# Reading a nanobody interface, side chain by side chain

The target is a PIN domain-containing protein: MNAIVYDTGALIAAERNDRAFVAQHETLLVARVRPLVPAGVLAQAWNTRPAAAVLHRVLRGCEVLTLTEERAKAAAELCRRAGSYDVVDASVVLAAIEHLDAPILTDDLGDIEKLVEASGRSRIKVARP

The starting nanobody, our first template, is: QVQLVESGGGLVQAGGSLRLSCAASGFTFSEAGMAWFRRAPGKEREFVAAILSGNGHIFYTDSVKGRFTISRDHAKNTVSLQMNSLRPEDTAVYYCATFIVDDPRFYWGQGTRVTVSA

Predicted structure:
Amino acid sequence: MNAIVYDTGALIAAERNDRAFVAQHETLLVARVRPLVPAGVLAQAWNTRPAAAVLHRVLRGCEVLTLTEERAKAAAELCRRAGSYDVVDASVVLAAIEHLDAPILTDDLGDIEKLVEASGRSRIKVARP
Amino acid sequence: QVQLVESGGGLVQAGGSLRLSCAASGFTFSEAGMAWFRRAPGKEREFVAAILSGNGHIFYTDSVKGRFTISRDHAKNTVSLQMNSLRPEDTAVYYCATFIVDDPRFYWGQGTRVTVSA
């Protein structure tokens, strides 16, 4: 089963009703690709303002990944190897690893790419939303 | 008005190749993802391949991975499906599709028939 990981920048694109992102998201769903959202990413983007209606609709098609103890420990270790303190970004990279090196959508290419490099997973593709 | 016109279908022997093309008009092609679906006789329409807007990332259904290649040409507003190593089970009507944000639904072409003989 194909998967793709959304970082916070992807959810922000959804909230802005970004035309290309919304079309991409809908294409992913009909292609049976699983959009994955780590819980920390959800925490960064979630809100109940009226402008968030598109965000909520996008999230209904996503699978939210819980932050288990095992995942939290793995995120801390990846951060240590990368010299990063951003555990949410680390959880995004771990989600890709857990799902057959799934691609990642992020506005923060540089920071995510550093974590991917530290993970040793050269096949994980990182792109803007 | 949105138009999707498929071409390139036909009769081919197993192991052969065909290239399908989809000419697109009536929307901003660069902002749209494009997909191919197929409907085999007596079956429901199923996903074959997609190419995403923006980043250009590509997805295939498992049964065609390694045999089919989706591509697009922004200058010609076309999306193509190169189908190699064709099998009788690839016999279907193939449809080009896109999602339109301004009128949120999928738009479909009329389809092009592909028949793969044993």

Nothing here is measured in a lab: every structure and every outcome is a computed prediction.

## CDR1 and CDR3 against the target helix

The binder's Gly33, in CDR1, makes no steady contact with the target. Would you say Gly33Ser pushes predicted affinity up or down?

Up, by a lot, and this variant becomes the template. Ser33 rests against the target's helical Thr27, probably filling a small space that glycine leaves empty.

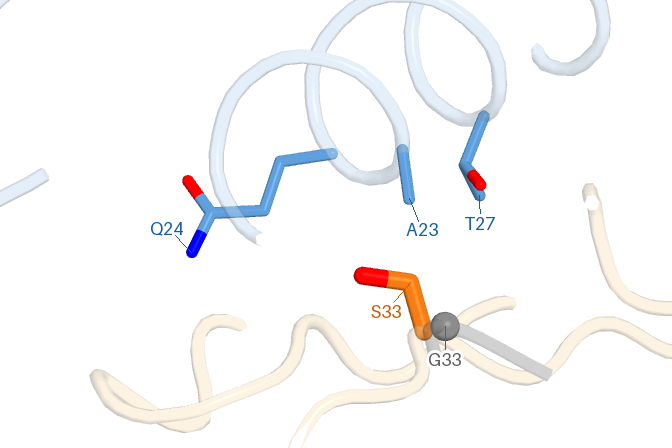
Gly33Ser beside target Ala23, Gln24 and Thr27, with the old side chain gray, the new one orange and target residues blue. Here and below, any dashes link polar atoms that lie close in one sampled model; the text follows the consensus of the predictions, so the two can differ.

In CDR3, the binder's Asp102 forms a salt bridge with target Arg19. What is your verdict on Asp102Asn: tighter, looser or the same?

Much looser, the prediction says, so Asp102 stays. Asparagine still touches Arg19 and has nearly the same shape, but it is neutral, which suggests that the negative charge is what counts.

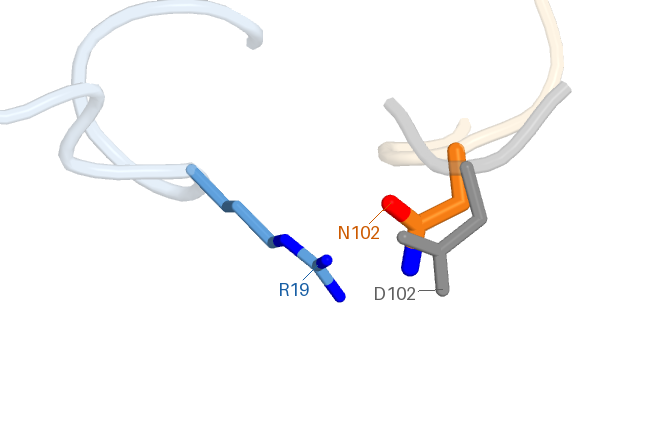
Asp102Asn beside target Arg19.

## CDR2 and the positions facing the helix

The binder's Gly54 has no regular partner, while its His57 lies against target Pro103. How does binding shift, if at all, with Gly54Arg + His57Leu?

Modelled binding shifts upward, and both mutations join the template. Arg54 forms a salt bridge with target Asp18 and touches Ala20, while Leu57 spans target Pro103, Lys125 and Ala127. The charge pair and the nonpolar packing could each contribute, but this variant cannot separate them.

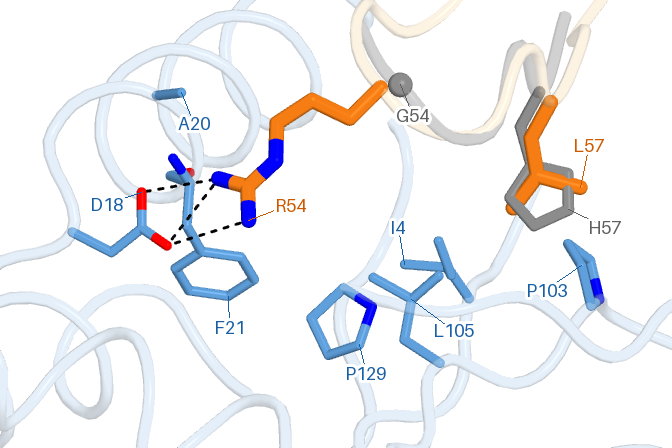
Gly54Arg + His57Leu among target residues including Asp18, Ala20 and Pro103.

Return to the binder's Ser33, which meets target Thr27. Does Ser33Tyr help or harm?

It harms predicted binding badly, and serine is kept. Tyrosine still touches Thr27, but the binder's Phe99 loses target Thr27 and Val30, while framework hydrogen bonds appear at the target's N-terminus. The ring may nudge the whole binder aside, in a spot with room for only a small side chain.

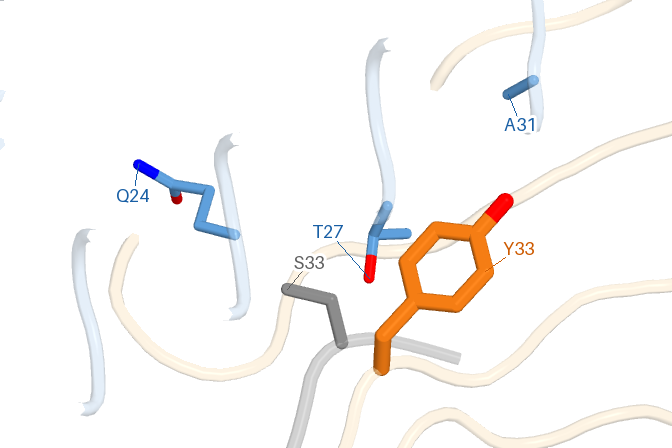
Ser33Tyr beside target Gln24, Thr27 and Ala31.

The binder's Phe99, in CDR3, covers target Glu26, Thr27 and Val30. Were the binder to carry Phe99Gln, how would it fare?

Likely on par with the template, which stays unchanged. Gln99 keeps only the Glu26 contact, so the ring's wider reach appears dispensable.

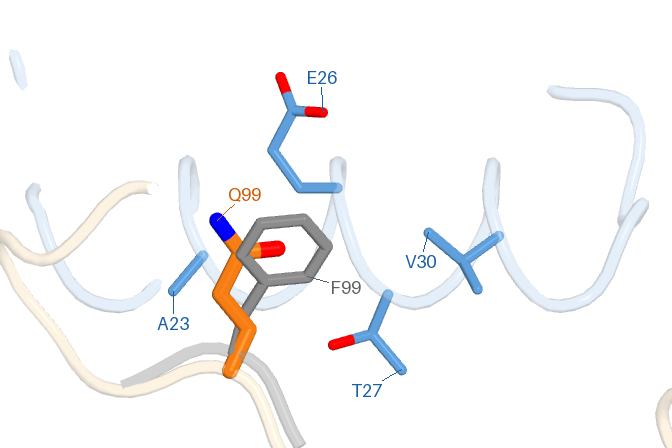
Phe99Gln beside target Ala23, Glu26, Thr27 and Val30.

The binder's Ile58 sits in CDR2 with no lasting target contact. Is the effect of Ile58Thr on affinity positive, negative or null?

About null, as computed, and the template keeps isoleucine. Threonine finds no partner either, which probably explains why a more polar side chain matters so little.

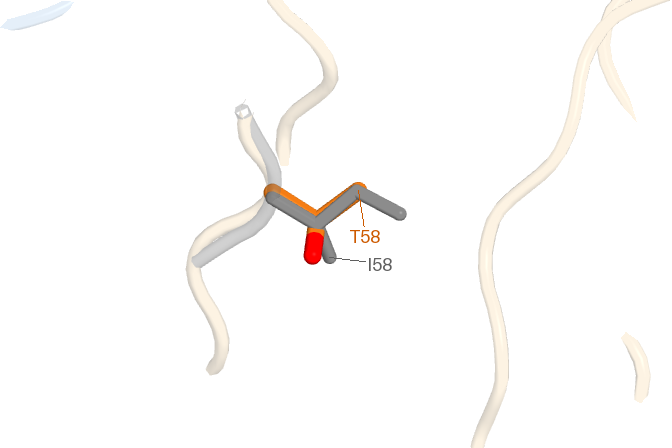
Ile58Thr, with no target residue near enough to draw.

## CDR2 and the target's loops

The binder's Asn55 touches target Ala127 and hydrogen-bonds to the backbone of Arg128. Its Phe59 nestles among target Asn2, Ile4, Leu28, Val33 and Pro103. Do you expect Asn55Ile + Phe59Thr to move affinity up or down?

Far down in the prediction, and neither mutation is kept. Ile55 meets target Gln24, Leu105 and Ala127 but lacks the hydrogen bond, while Thr59 only grazes target Asn2 and Ala31. Losing the polar bond, the aromatic packing or both could explain the drop.

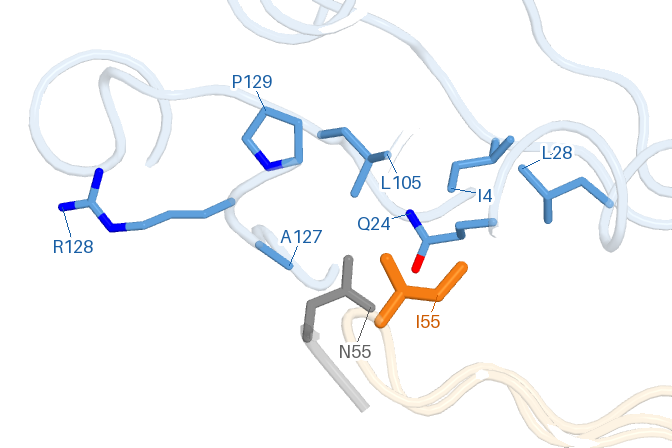
Asn55Ile among target residues including Gln24, Leu105, Ala127 and Arg128.

The binder's Arg54 pairs with target Asp18 and leans on Ala20. Is Arg54Trp tighter, looser or the same?

It is predicted to be much looser, so arginine remains. Tryptophan lies against target Ala20 and Gln24 but cannot form the salt bridge. A broad ring seems a poor substitute for a positive charge opposite Asp18.

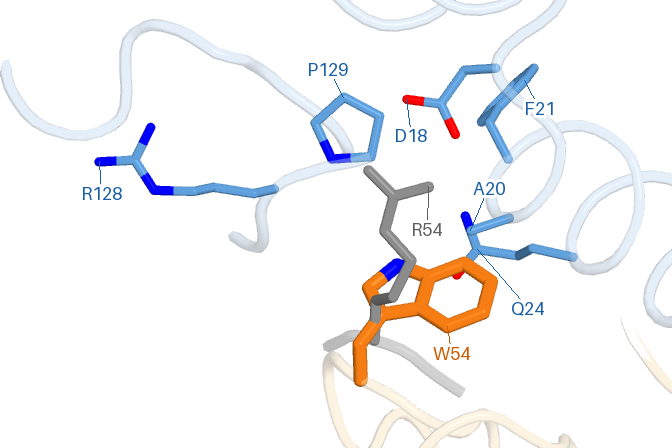
Arg54Trp among target residues including Asp18, Ala20 and Gln24.

Take that same arginine together with the binder's Leu52, which contacts target Gln24 and Leu28. Can you tell how binding shifts, if at all, with Leu52Met + Arg54Met?

Computed binding shifts downward, and the template stands. Met52 keeps both contacts and adds target Thr27, whereas Met54 has no steady partner. The missing salt bridge is again a plausible cause, though the part played by Met52 is not isolated.

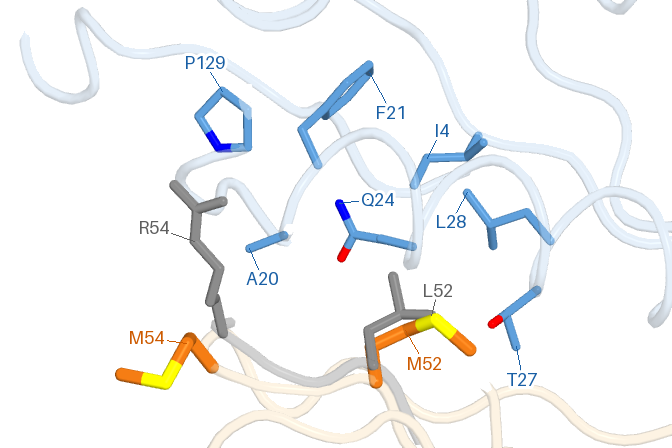
Leu52Met + Arg54Met among target residues including Ala20, Gln24, Thr27 and Leu28.

Now consider the binder's Asn55 alone, beside target Ala127 and bonded to the Arg128 backbone. Plainly put, does Asn55Tyr help or harm?

It does great harm to modelled binding and is set aside. Tyrosine reaches target Gln24, Leu105, Arg128 and Pro129, yet the backbone hydrogen bond disappears, as it does with isoleucine. A compact amide apparently suits this loop better than added bulk, however widely that bulk touches.

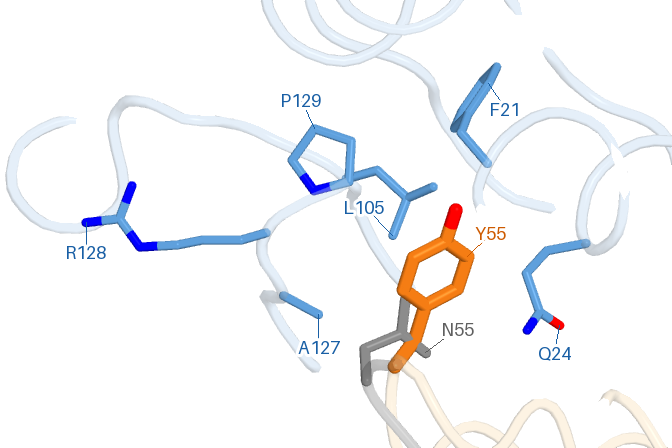
Asn55Tyr among target residues including Gln24, Leu105, Arg128 and Pro129.

## Along CDR3 and around the CDR2 turn

The binder's Pro104, in CDR3, has no settled contact with the target. How would a binder carrying Pro104Asp fare against the template?

Likely better, and it becomes the new template. Asp104 forms a salt bridge with target Arg57, in another helical stretch. The binder's Val101 also gains target Val22 and Ala23, and its Phe106 gains Glu26. The new charge pair probably helps seat CDR3, although removing proline may also relax the loop.

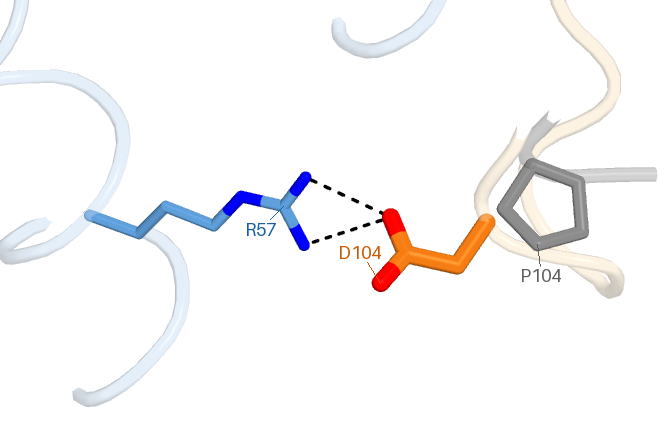
Pro104Asp beside target Arg57.

The binder's Phe106 lies over target Glu26 and Val30. Is Phe106Trp positive, negative or null for affinity?

The predicted effect is roughly null, so phenylalanine stays. Tryptophan holds both contacts and adds target Thr27, suggesting that either ring covers this patch adequately.

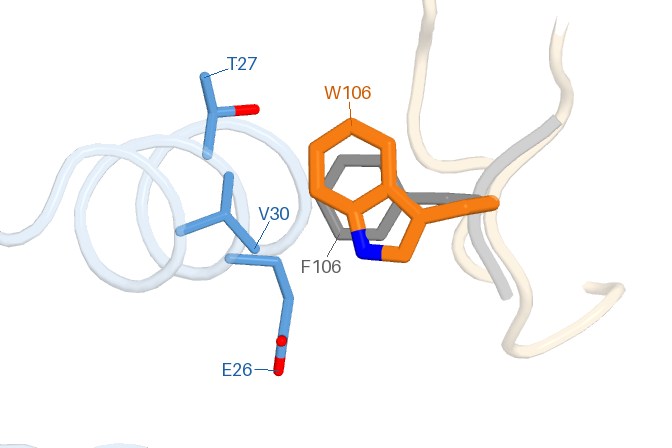
Phe106Trp beside target Glu26, Thr27 and Val30.

The binder's Ser53, in CDR2, only brushes target Ala20 and Gln24, while its Phe106 still covers target Glu26 and Val30. Your verdict on Ser53Gly + Phe106Trp: tighter, looser or the same?

Much the same in the prediction, and neither is carried forward. Gly53 skims target Gln24, and Trp106 again adds Thr27. Both mutations may be neutral, or small effects may cancel.

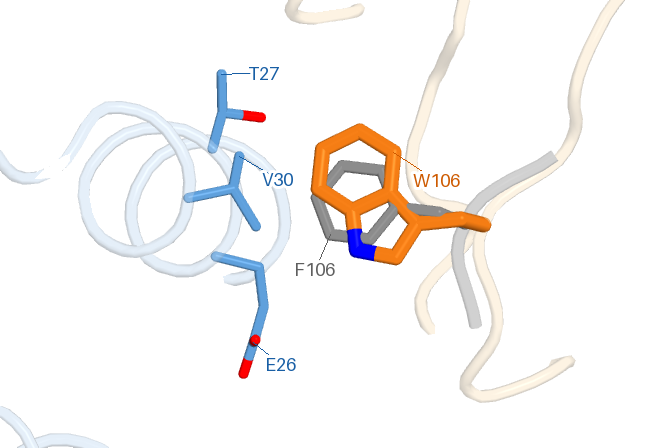
Phe106Trp from the paired variant, beside target Glu26, Thr27 and Val30.

Neither Gly56 nor Ile58 of the binder steadily engages the target. In your view, does Gly56Asp + Ile58Thr push predicted affinity up or down?

In neither direction, it seems, and the template is unchanged. Both new residues also lack steady partners, the likely reason. Nearby, the binder's Ser53 gains hydrogen bonds to target Ala20 and Gln24, while its Asn55 loses one to Gln24.

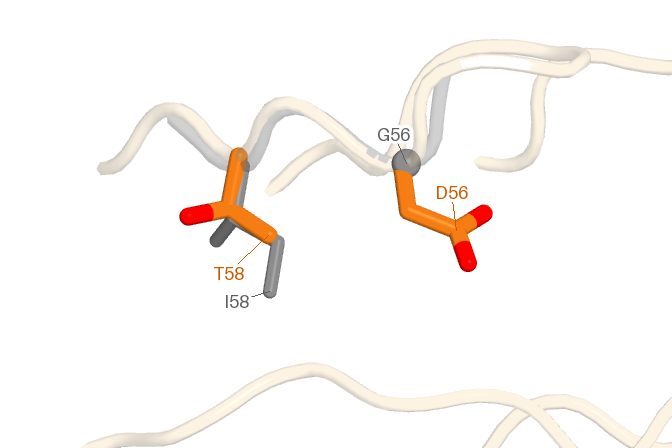
Gly56Asp + Ile58Thr, with no target residue near enough to draw.

Recall the light touch of the binder's Ser53 on target Ala20 and Gln24. How does binding shift, if at all, with Ser53Gly alone?

Predicted binding does not appreciably shift, and serine stays. Glycine keeps a glancing contact with Gln24, so the serine side chain seems to contribute little.

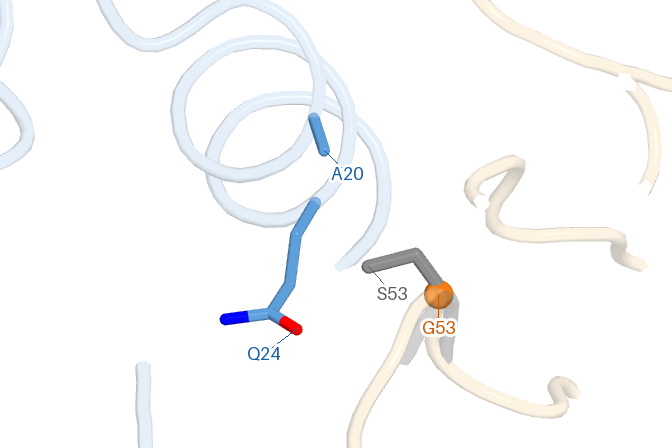
Ser53Gly beside target Ala20 and Gln24.

## The interface as a whole

The best design carries Gly33Ser + Gly54Arg + His57Leu + Pro104Asp. Its interface is confidently modelled, and it is predicted to bind far better than the start.

Its sequence is: QVQLVESGGGLVQAGGSLRLSCAASGFTFSEASMAWFRRAPGKEREFVAAILSRNGLIFYTDSVKGRFTISRDHAKNTVSLQMNSLRPEDTAVYYCATFIVDDDRFYWGQGTRVTVSA

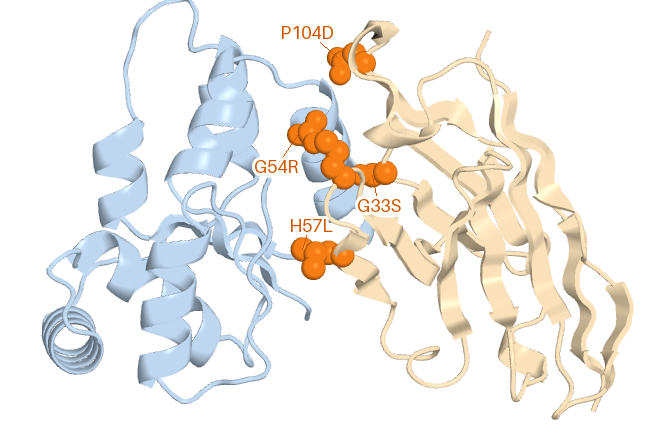
The final complex, with the target pale blue, the binder pale orange and side chains that differ from the start as orange spheres.

So what does this target want? The predictions favor matching charges: binder Arg54 opposite target Asp18, binder Asp102 opposite target Arg19, and binder Asp104 opposite target Arg57. They also favor a small serine at binder position 33 against target Thr27, and asparagine at 55 to bond with the backbone of target Arg128.

The binder's Leu52, Leu57 and Phe59 supply nonpolar packing, though each is changed only alongside another residue, so their separate worth is uncertain. Its Phe37, Phe47 and Val101 also line the target helix but go untested. Binder positions 53, 56, 58, 99 and 106 tolerate the mutations tried without clear gain.

The predictions argue against uncharged replacements at 54 or 102, and against a bulky ring at 33 or 55. On this surface, extra packing is not expected to make up for a lost salt bridge or for the hydrogen bond from Asn55 to the target's backbone.